# Redesigning a minibinder against a Dyadobacter NTF2 family protein

The target is a nuclear transport factor 2 family protein from an unclassified Dyadobacter.

Target sequence: MIQNSVPHYMGNLAASLPKIECVKGFIKAIWNENNHTEISNFLHDDFTDHSLPFTSLQGKAGLLIYLKELAKKVYHNTEILELSTLDELVICKIRIVTKLLGDKGNESIRPEIIDGYRDFRMSDGKIIGHWENDLRGGY

Starting binder sequence: MSLKLTLEEVKHLSGLDENEEEWEEVEDELEEILEIVNEAGDAYFRFQFIKFLVVAPVFIDSAEEYREALEEFKDYLKEQIEEKKESE

Predicted complex (target, then binder):
Amino acid sequence: MIQNSVPHYMGNLAASLPKIECVKGFIKAIWNENNHTEISNFLHDDFTDHSLPFTSLQGKAGLLIYLKELAKKVYHNTEILELSTLDELVICKIRIVTKLLGDKGNESIRPEIIDGYRDFRMSDGKIIGHWENDLRGGY
Amino acid sequence: MSLKLTLEEVKHLSGLDENEEEWEEVEDELEEILEIVNEAGDAYFRFQFIKFLVVAPVFIDSAEEYREALEEFKDYLKEQIEEKKESE
């Protein structure tokens, strides 16, 4: 039974859930698991990733190229610490753990931790924009 | 104590382990940026450099284009490092 304890809260939560599920799925499947087959389920056709260093790579196809190349050389995992929504924005407080992968080298280097925010603009239930903000490393 | 990238790691990340001719053409520029990144002492800037290094071989077709891209990236890094100092 849920009506009295949930109607107002569930209404607000239900309005946000598709956006939240999309962003969580994107981080988990595309970034963390490097599972590219479902990328169009998460990303709008006009998607731009403003966190990538080359404008020619900021689209959907470019992000996939970047993630494939990154995964060959770097372990990385993004944990969502907090998530909030404001209109068509989903704001994630995150922790990224990174480690250079051993290709005869620095597997013994301790992982580095980067904390900060990933912000997502939503359109038509999909991510149309991505930014990284206030990212800071240890020491 | 901060971790630092090494020039050998930069060479590996850039995909140039087996291409000494191409490496020699860009090594000085890469080492300059490496010094900037390591002096900043923040894992974020090391990660930004890693992002650049892993995609550059896919996107850039010549040493001249690579050096041009490195100059732009260097300017971007310096700006971000300065902005971070101002916000602290």
């Amino acid at each position: 039974m849920i009506q009295n304890s949930v109607p107002h809260y569930m209404g607000n939560l239900a309005a946000s859930l598709p956006k939240i599920e999309c962003v969580k799925g994107f981080i988990k499947a595309i970034w963390n698991e490097n599972n590219h087959t479902e990328i169009s389920n998460f990303l709008h056709d006009d998607f731009t990733d403003h966190s990538l260093p080359f404008t020619s790579l900021q689209g959907k196809a470019g992000l996939l190229i970047y993630l494939k190349e990154l995964a060959k050389k770097v372990y990385h995992n993004t944990e969502i610490l907090e998530l909030s929504t404001l209109d068509e924005l989903v704001i994630c407080k995150i922790r990224i753990v990174t480690k250079l992968l051993g290709d005869k080298g620095n597997e013994s280097i301790r992982p580095e931790i980067i904390d900060g925010y990933r912000d997502f603009r939503m359109s038509d239930g999909k991510i149309i924009g991505h930014w990284e903000n206030d990212l800071r490393g240890g020491y | 104590m901060s971790l630092k990238l090494t020039l050998e790691e930069v060479k590996h990340l850039s995909g140039l382990d087996e291409n000494e001719e191409e490496w020699e053409e860009v090594e000085d520029e890469l080492e300059e940026i490496l010094e900037i990144v390591n002096e900043a002492g923040d894992a974020y800037f090391r990660f930004q450099f890693i992002k650049f290094l892993v995609v550059a071989p896919v996107f850039i077709d010549s040493a001249e284009e690579y050096r041009e891209a490195l100059e732009e990236f260097k300017d971007y890094l310096k700006e971000q490092i300065e902005e971070k100092k101002e916000s602290e």

Every structure and every effect on binding described here is predicted by computation, not measured.

## 1. K51F and V54L

With K51F and V54L installed, the binder is predicted to be far inferior to the starting design, which remains the template. Both sit on binder helix 3. K51F trades a salt bridge with target E132 for contact with L70, while V54L shifts from target Y66 toward K73. Leaving E132 without its partner is a plausible cost, though this variant cannot separate the edits.

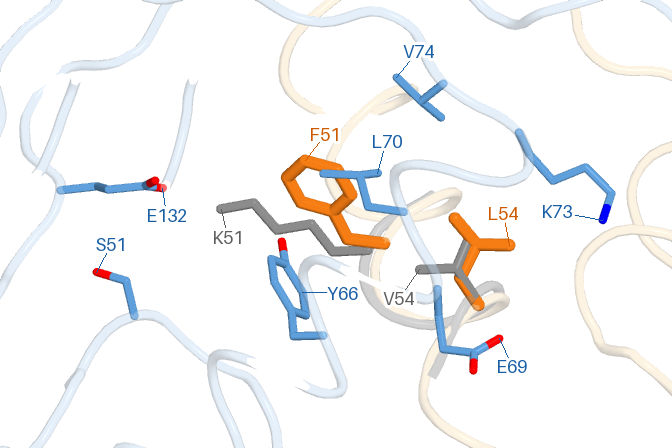
V54L and K51F near target Y66, L70, K73 and E132, with old side chains gray, new ones orange and target residues blue. Here and below, any dashes link polar atoms that lie close in one sampled model; the text follows the consensus of the predictions, so the two can differ.

## 2. D17A and A69R

D17A and A69R leave predicted affinity about level with the template, and neither is kept. The loop edit D17A removes a negative charge near target D103, and A69R on helix 4 leans more fully against target F54. Neither apparent benefit translates into an overall gain.

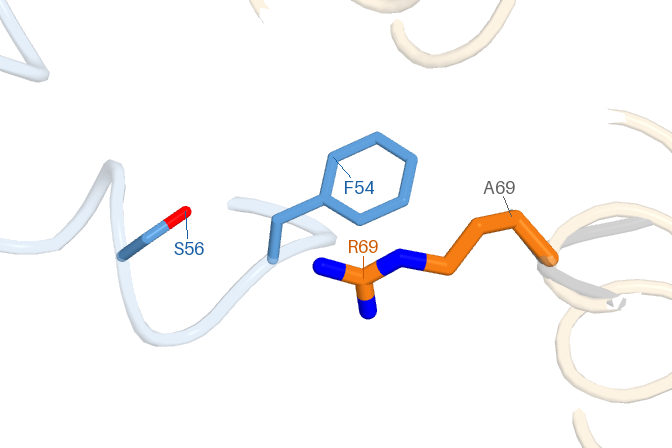
A69R beside target F54 and S56.

## 3. G41W, V54H, V55W and S87E

G41W, V54H, V55W and S87E are expected to make binding far worse, so the template stands. The binder cannot be placed reliably, leaving only the old contacts to interpret. Its V54 and V55 rest against target residues including Y66, where large rings may not fit, and its S87 hydrogen-bonds to target R136. Any of the edits could contribute.

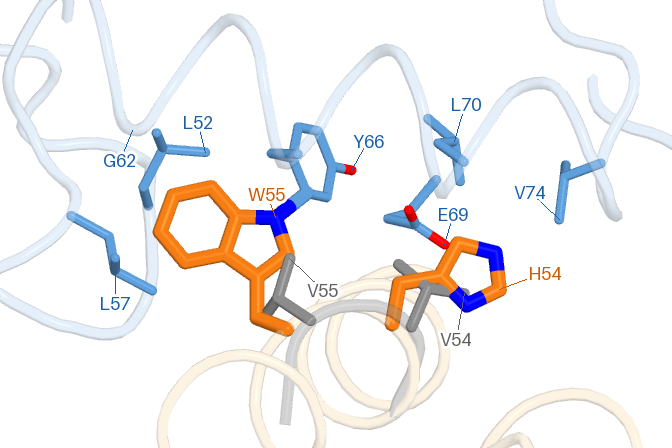
V55W and V54H with target L57, Y66, E69 and L70.

## 4. P57S and K84R

In the model, P57S and K84R render the binder stickier, and this variant becomes the template. On helix 4, K84R keeps the hydrogen bond to the target L135 backbone and adds contact with R136, as flat guanidinium groups can despite like charges. The new serine only grazes target E69 and K73, but removing proline may steady helix 3. Either edit could be responsible.

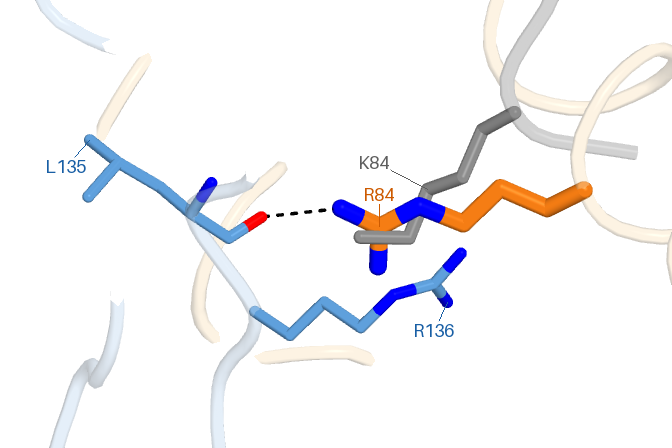
K84R beside target L135 and R136.

## 5. F47Y and I50Y

Carrying F47Y and I50Y, the binder is predicted to be roughly equivalent, and the template is retained. F47Y gives up target T98 but reaches L135 and hydrogen-bonds to E132. Its helix 3 neighbour I50Y extends from target L100 to V74 and T98. This surface seems to accept larger aromatics without rewarding them.

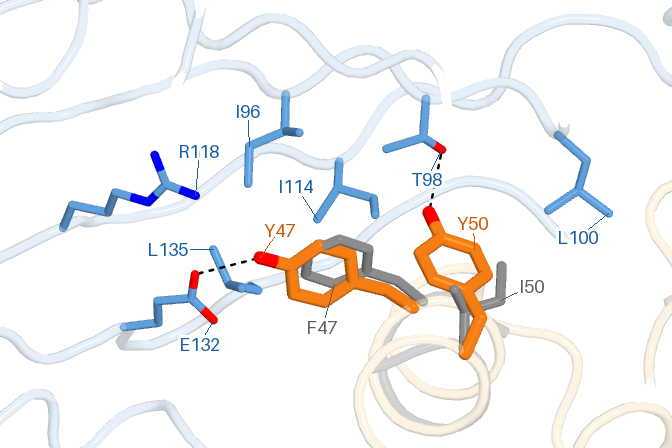
F47Y and I50Y among target I96, T98, L100, I114, E132 and L135.

## 6. F47T and R84L

With F47T and R84L, computed affinity falls, and both are discarded. Binder F47 covers I96, T98 and I114 on the target's strands, whereas threonine meets only L135. R84L loses both the hydrogen bond to the target L135 backbone and contact with R136. Either loss could explain the decline.

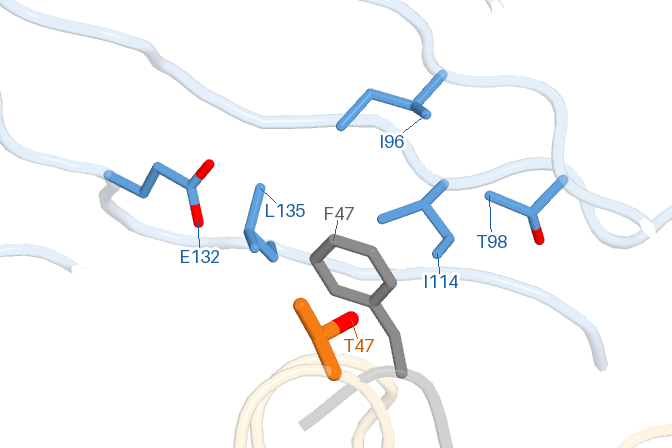
F47T with target I96, T98, I114 and L135.

## 7. E9L and L13K

For binding the target, E9L and L13K are expected to be inferior to the template and are dropped. On helix 1, E9L moves from target L100 to K73. L13K loses its hold on both, including a backbone hydrogen bond to K73. A lysine probably suits neither the hydrophobic leucine nor the neighbouring positive charge.

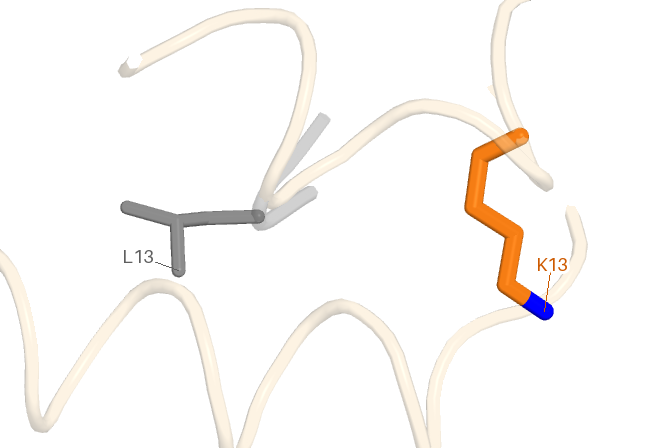
L13K, with the old binder overlaid on the new pose and no target residue near enough to draw.

## 8. A43L and V58T

A43L and V58T make the modelled binder less sticky, so neither is adopted. Early in helix 3, binder A43 touches target E112 and forms a backbone-to-backbone hydrogen bond with G138. Leucine reaches target I114 but loses both, suggesting that a small residue lets the backbones approach. V58T retains target I65 and E69, although it makes that contact more polar.

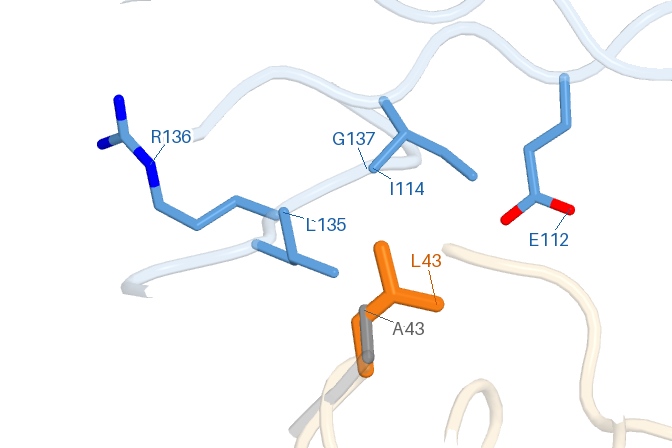
A43L near target E112, I114 and G137, with the old binder overlaid on the new pose.

## 9. S2D, L5I, G41A and V54F

With S2D, L5I, G41A and V54F in place, predicted binding is far poorer, and the template stays. No dependable arrangement of the complex emerges. The three loop positions previously only skimmed the target, while binder V54 sat against target Y66, E69 and L70. Crowding by the new ring is a reasonable suspicion, but unproven.

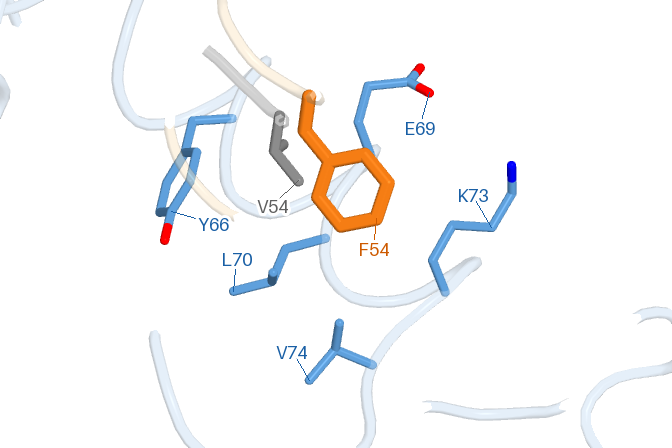
V54F with target Y66, E69, L70 and K73.

## 10. E9W and F52H

E9W and F52H lower predicted affinity and are set aside. E9W still meets target L100, but nearby binder L13 loses both that contact and its hydrogen bond to target K73, perhaps displaced by the indole. On helix 3, F52H slips from target F54 to P53, giving up an aromatic pairing.

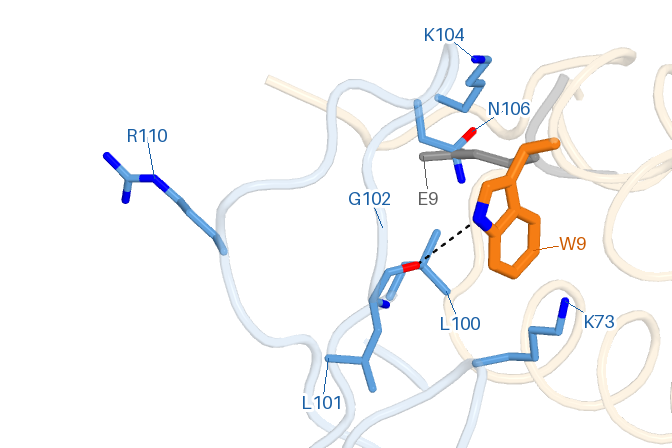
E9W near target K73, L100, L101 and K104.

## 11. L3N and H12W

L3N and H12W are expected to make the binder superior, and both enter the template. In the N-terminal loop, L3N turns a glancing approach to target R110 and E112 into steady contact, with a hydrogen bond to E112. On helix 1, H12W keeps its backbone hydrogen bond to target K73 and now lies against K73, L101 and K104. A broad indole plausibly suits the leucine and the lysines' aliphatic stems, though both edits may contribute.

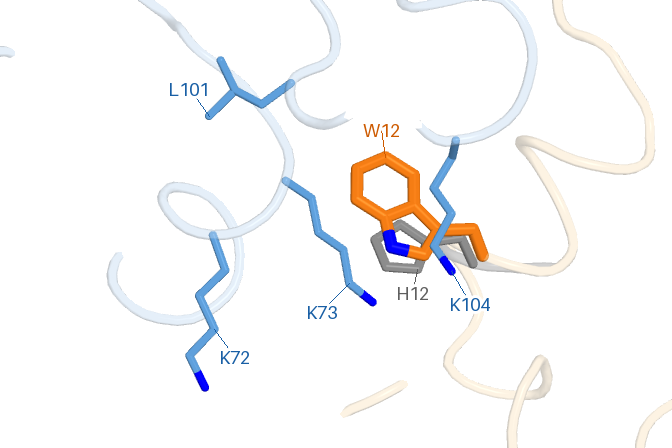
H12W among target K72, K73, L101 and K104.

## 12. M1P

M1P leaves the modelled binder about as sticky as before and is not kept. Neither residue engages the target steadily from this terminus, and binder D42 loses contact with target Y139 at no evident cost.

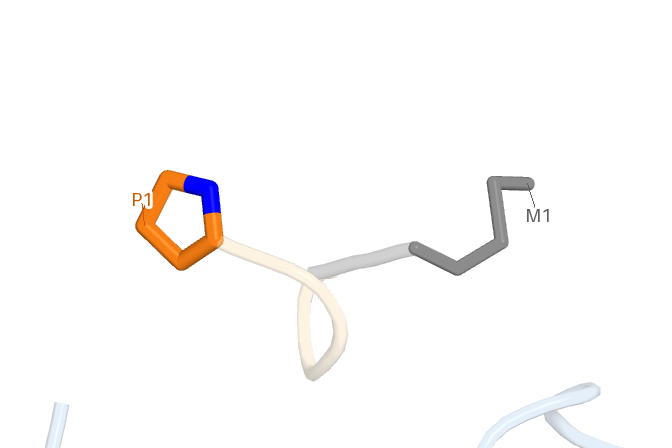
M1P, with the old binder overlaid on the new pose and no target residue within drawing range.

## 13. S2W and W12E

With S2W and W12E installed, the binder is predicted to be inferior, and the template holds. S2W picks up target Y139. W12E gives up target L101, K104 and the hydrogen bond to K73, which it now only brushes. Glutamate might look attractive beside lysines, but this site appears to prefer broad nonpolar contact.

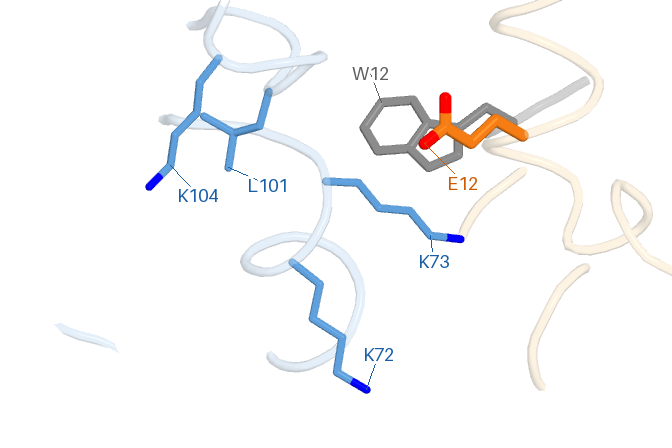
W12E with target K72, K73, L101 and K104.

## 14. W12S, D42L, A56M and A69Y

W12S, D42L, A56M and A69Y decrease computed affinity, and none is retained. Serine, like glutamate, forfeits most of the tryptophan's contacts. D42L releases the target loop from R136 to Y139, including a hydrogen bond to the G137 backbone, and binder A43 and R46 lose theirs to target G138. A56M and A69Y both contact target F54, apparently without compensating.

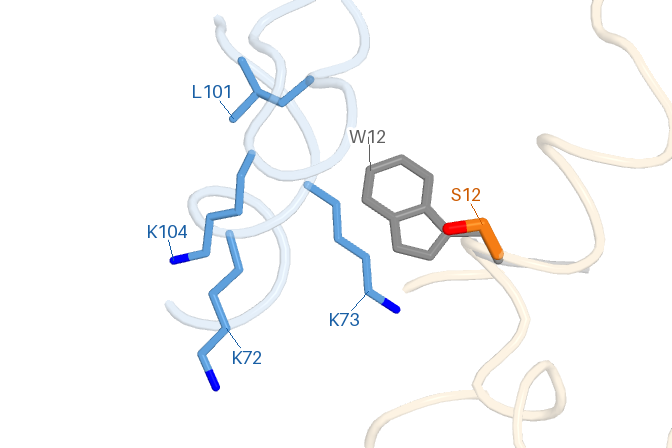
W12S with target K72, K73, L101 and K104.

## 15. M1R, L13G, I50V and F52I

M1R, L13G, I50V and F52I are expected to weaken binding, so the template is unchanged. L13G loses target L100 and the hydrogen bond to K73, and I50V also retreats from L100. F52I keeps target F54 and adds P53, while M1R merely grazes Y139. Uncovering L100 is a likely cost, especially as binder E9 leaves it too.

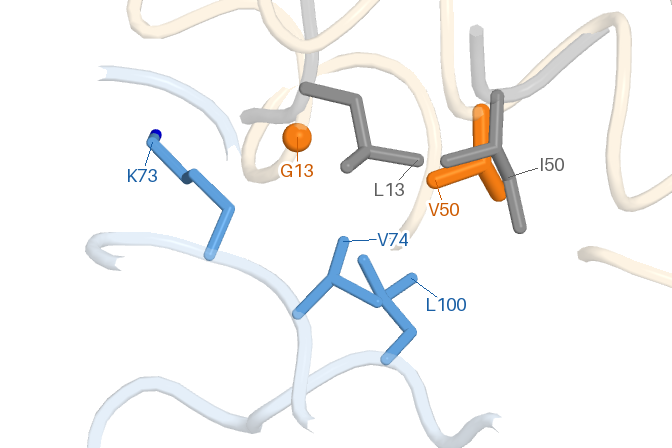
L13G and I50V near target K73, V74 and L100.

## 16. V54L

In the model, V54L renders the binder stickier and joins the template. Leucine keeps target Y66, E69 and L70 and extends to K73, while binder A56 settles against target F54. A slightly longer aliphatic chain seems to fit this target helix better. That points to K51F as the liability in variant 1, although the template has since changed.

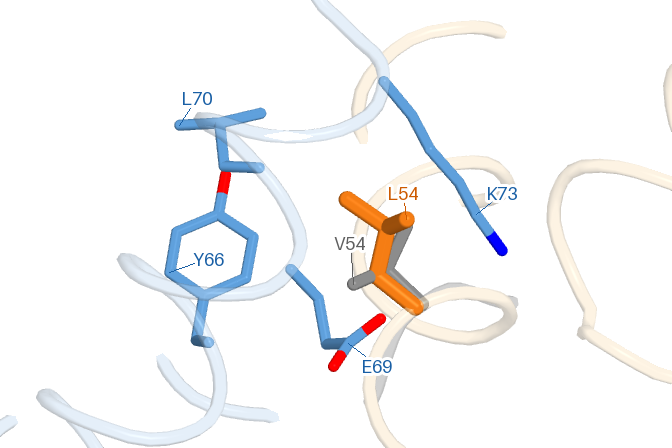
V54L against target Y66, E69, L70 and K73.

## 17. I81V

With I81V, the binder is predicted to be about equivalent, and the edit is left out. This helix 4 position has no lasting target contact with either side chain. Elsewhere, binder F47 gains target L135 and binder A43 loses target I114, with little net effect.

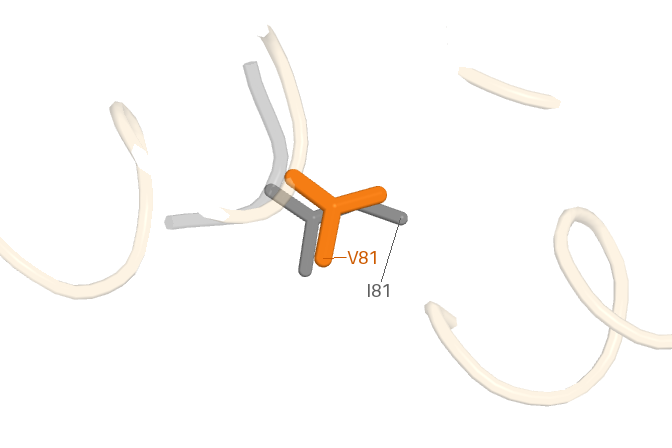
I81V, with no target residue close enough to show.

## 18. E9Q, V55S, F59V and Y76W

E9Q, V55S, F59V and Y76W raise predicted affinity, and all are carried forward. E9Q retains target L100, and Y76W stays off the interface. On helix 3, V55S keeps target P53 and F54 but sheds L57 and Y66, while F59V keeps F54 and L57 but sheds S56. Binder E8 gains target K104 and binder V58 gains target L57, yet other contacts disappear, including binder L13's hydrogen bond to target K73. The contacts do not readily explain this improvement.

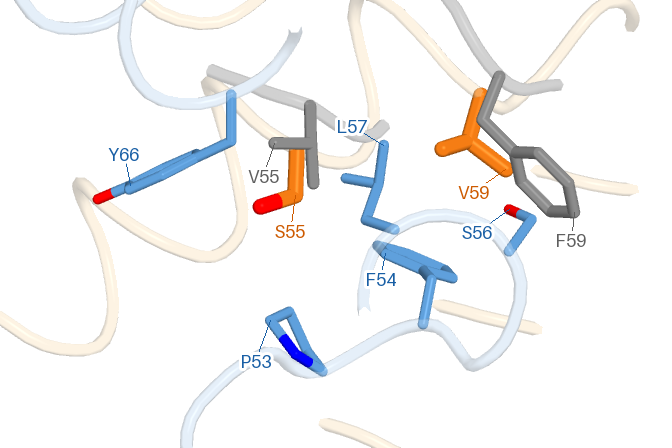
V55S and F59V with target P53, F54, S56, L57 and Y66.

## What this target wants from a binder

The best design is variant 18, carrying L3N, E9Q, H12W, V54L, V55S, P57S, F59V, Y76W and K84R. It is predicted to bind far better than the start, with a confidently modelled interface.

Final binder sequence: MSNKLTLEQVKWLSGLDENEEEWEEVEDELEEILEIVNEAGDAYFRFQFIKFLLSASVVIDSAEEYREALEEFKDWLKEQIEERKESE

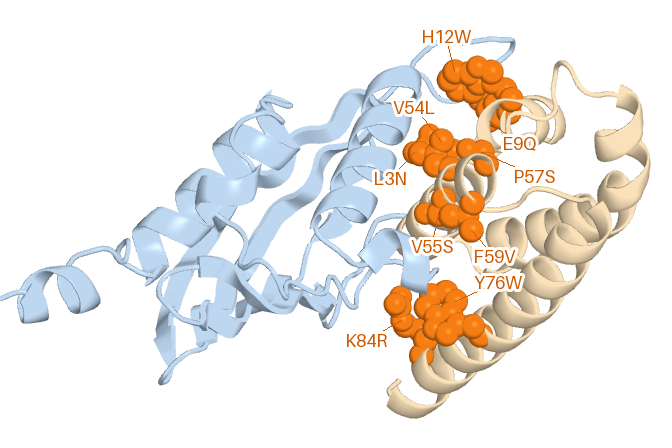
The final complex, with the target pale blue, the binder pale orange and side chains that differ from the start as orange spheres.

The predictions favor an interface built around binder helix 3. They suggest an aromatic at position 47 over target T98 and I114, and positive residues at 46 and 51 for salt bridges with target E112 and E132. Leucine at binder position 54, against target Y66 and L70, is the only gain traced to a single edit. Binder F52, A56, V59 and I60 supply nonpolar surface around target F54.

On helix 1, the favored designs place W12 against target K73 and K104, and L13 against target L100. Binder N3 meets target E112, while binder D42, a small A43, R46 and R84 hydrogen-bond to the backbone of the target's C-terminal loop.

The predictions argue against rings at binder position 54, losing the charge at 51, shrinking 12, 13 or 47, adding charge at 13, and putting leucine at 42, 43 or 84. Each of these cautions is an inference from variants with several edits.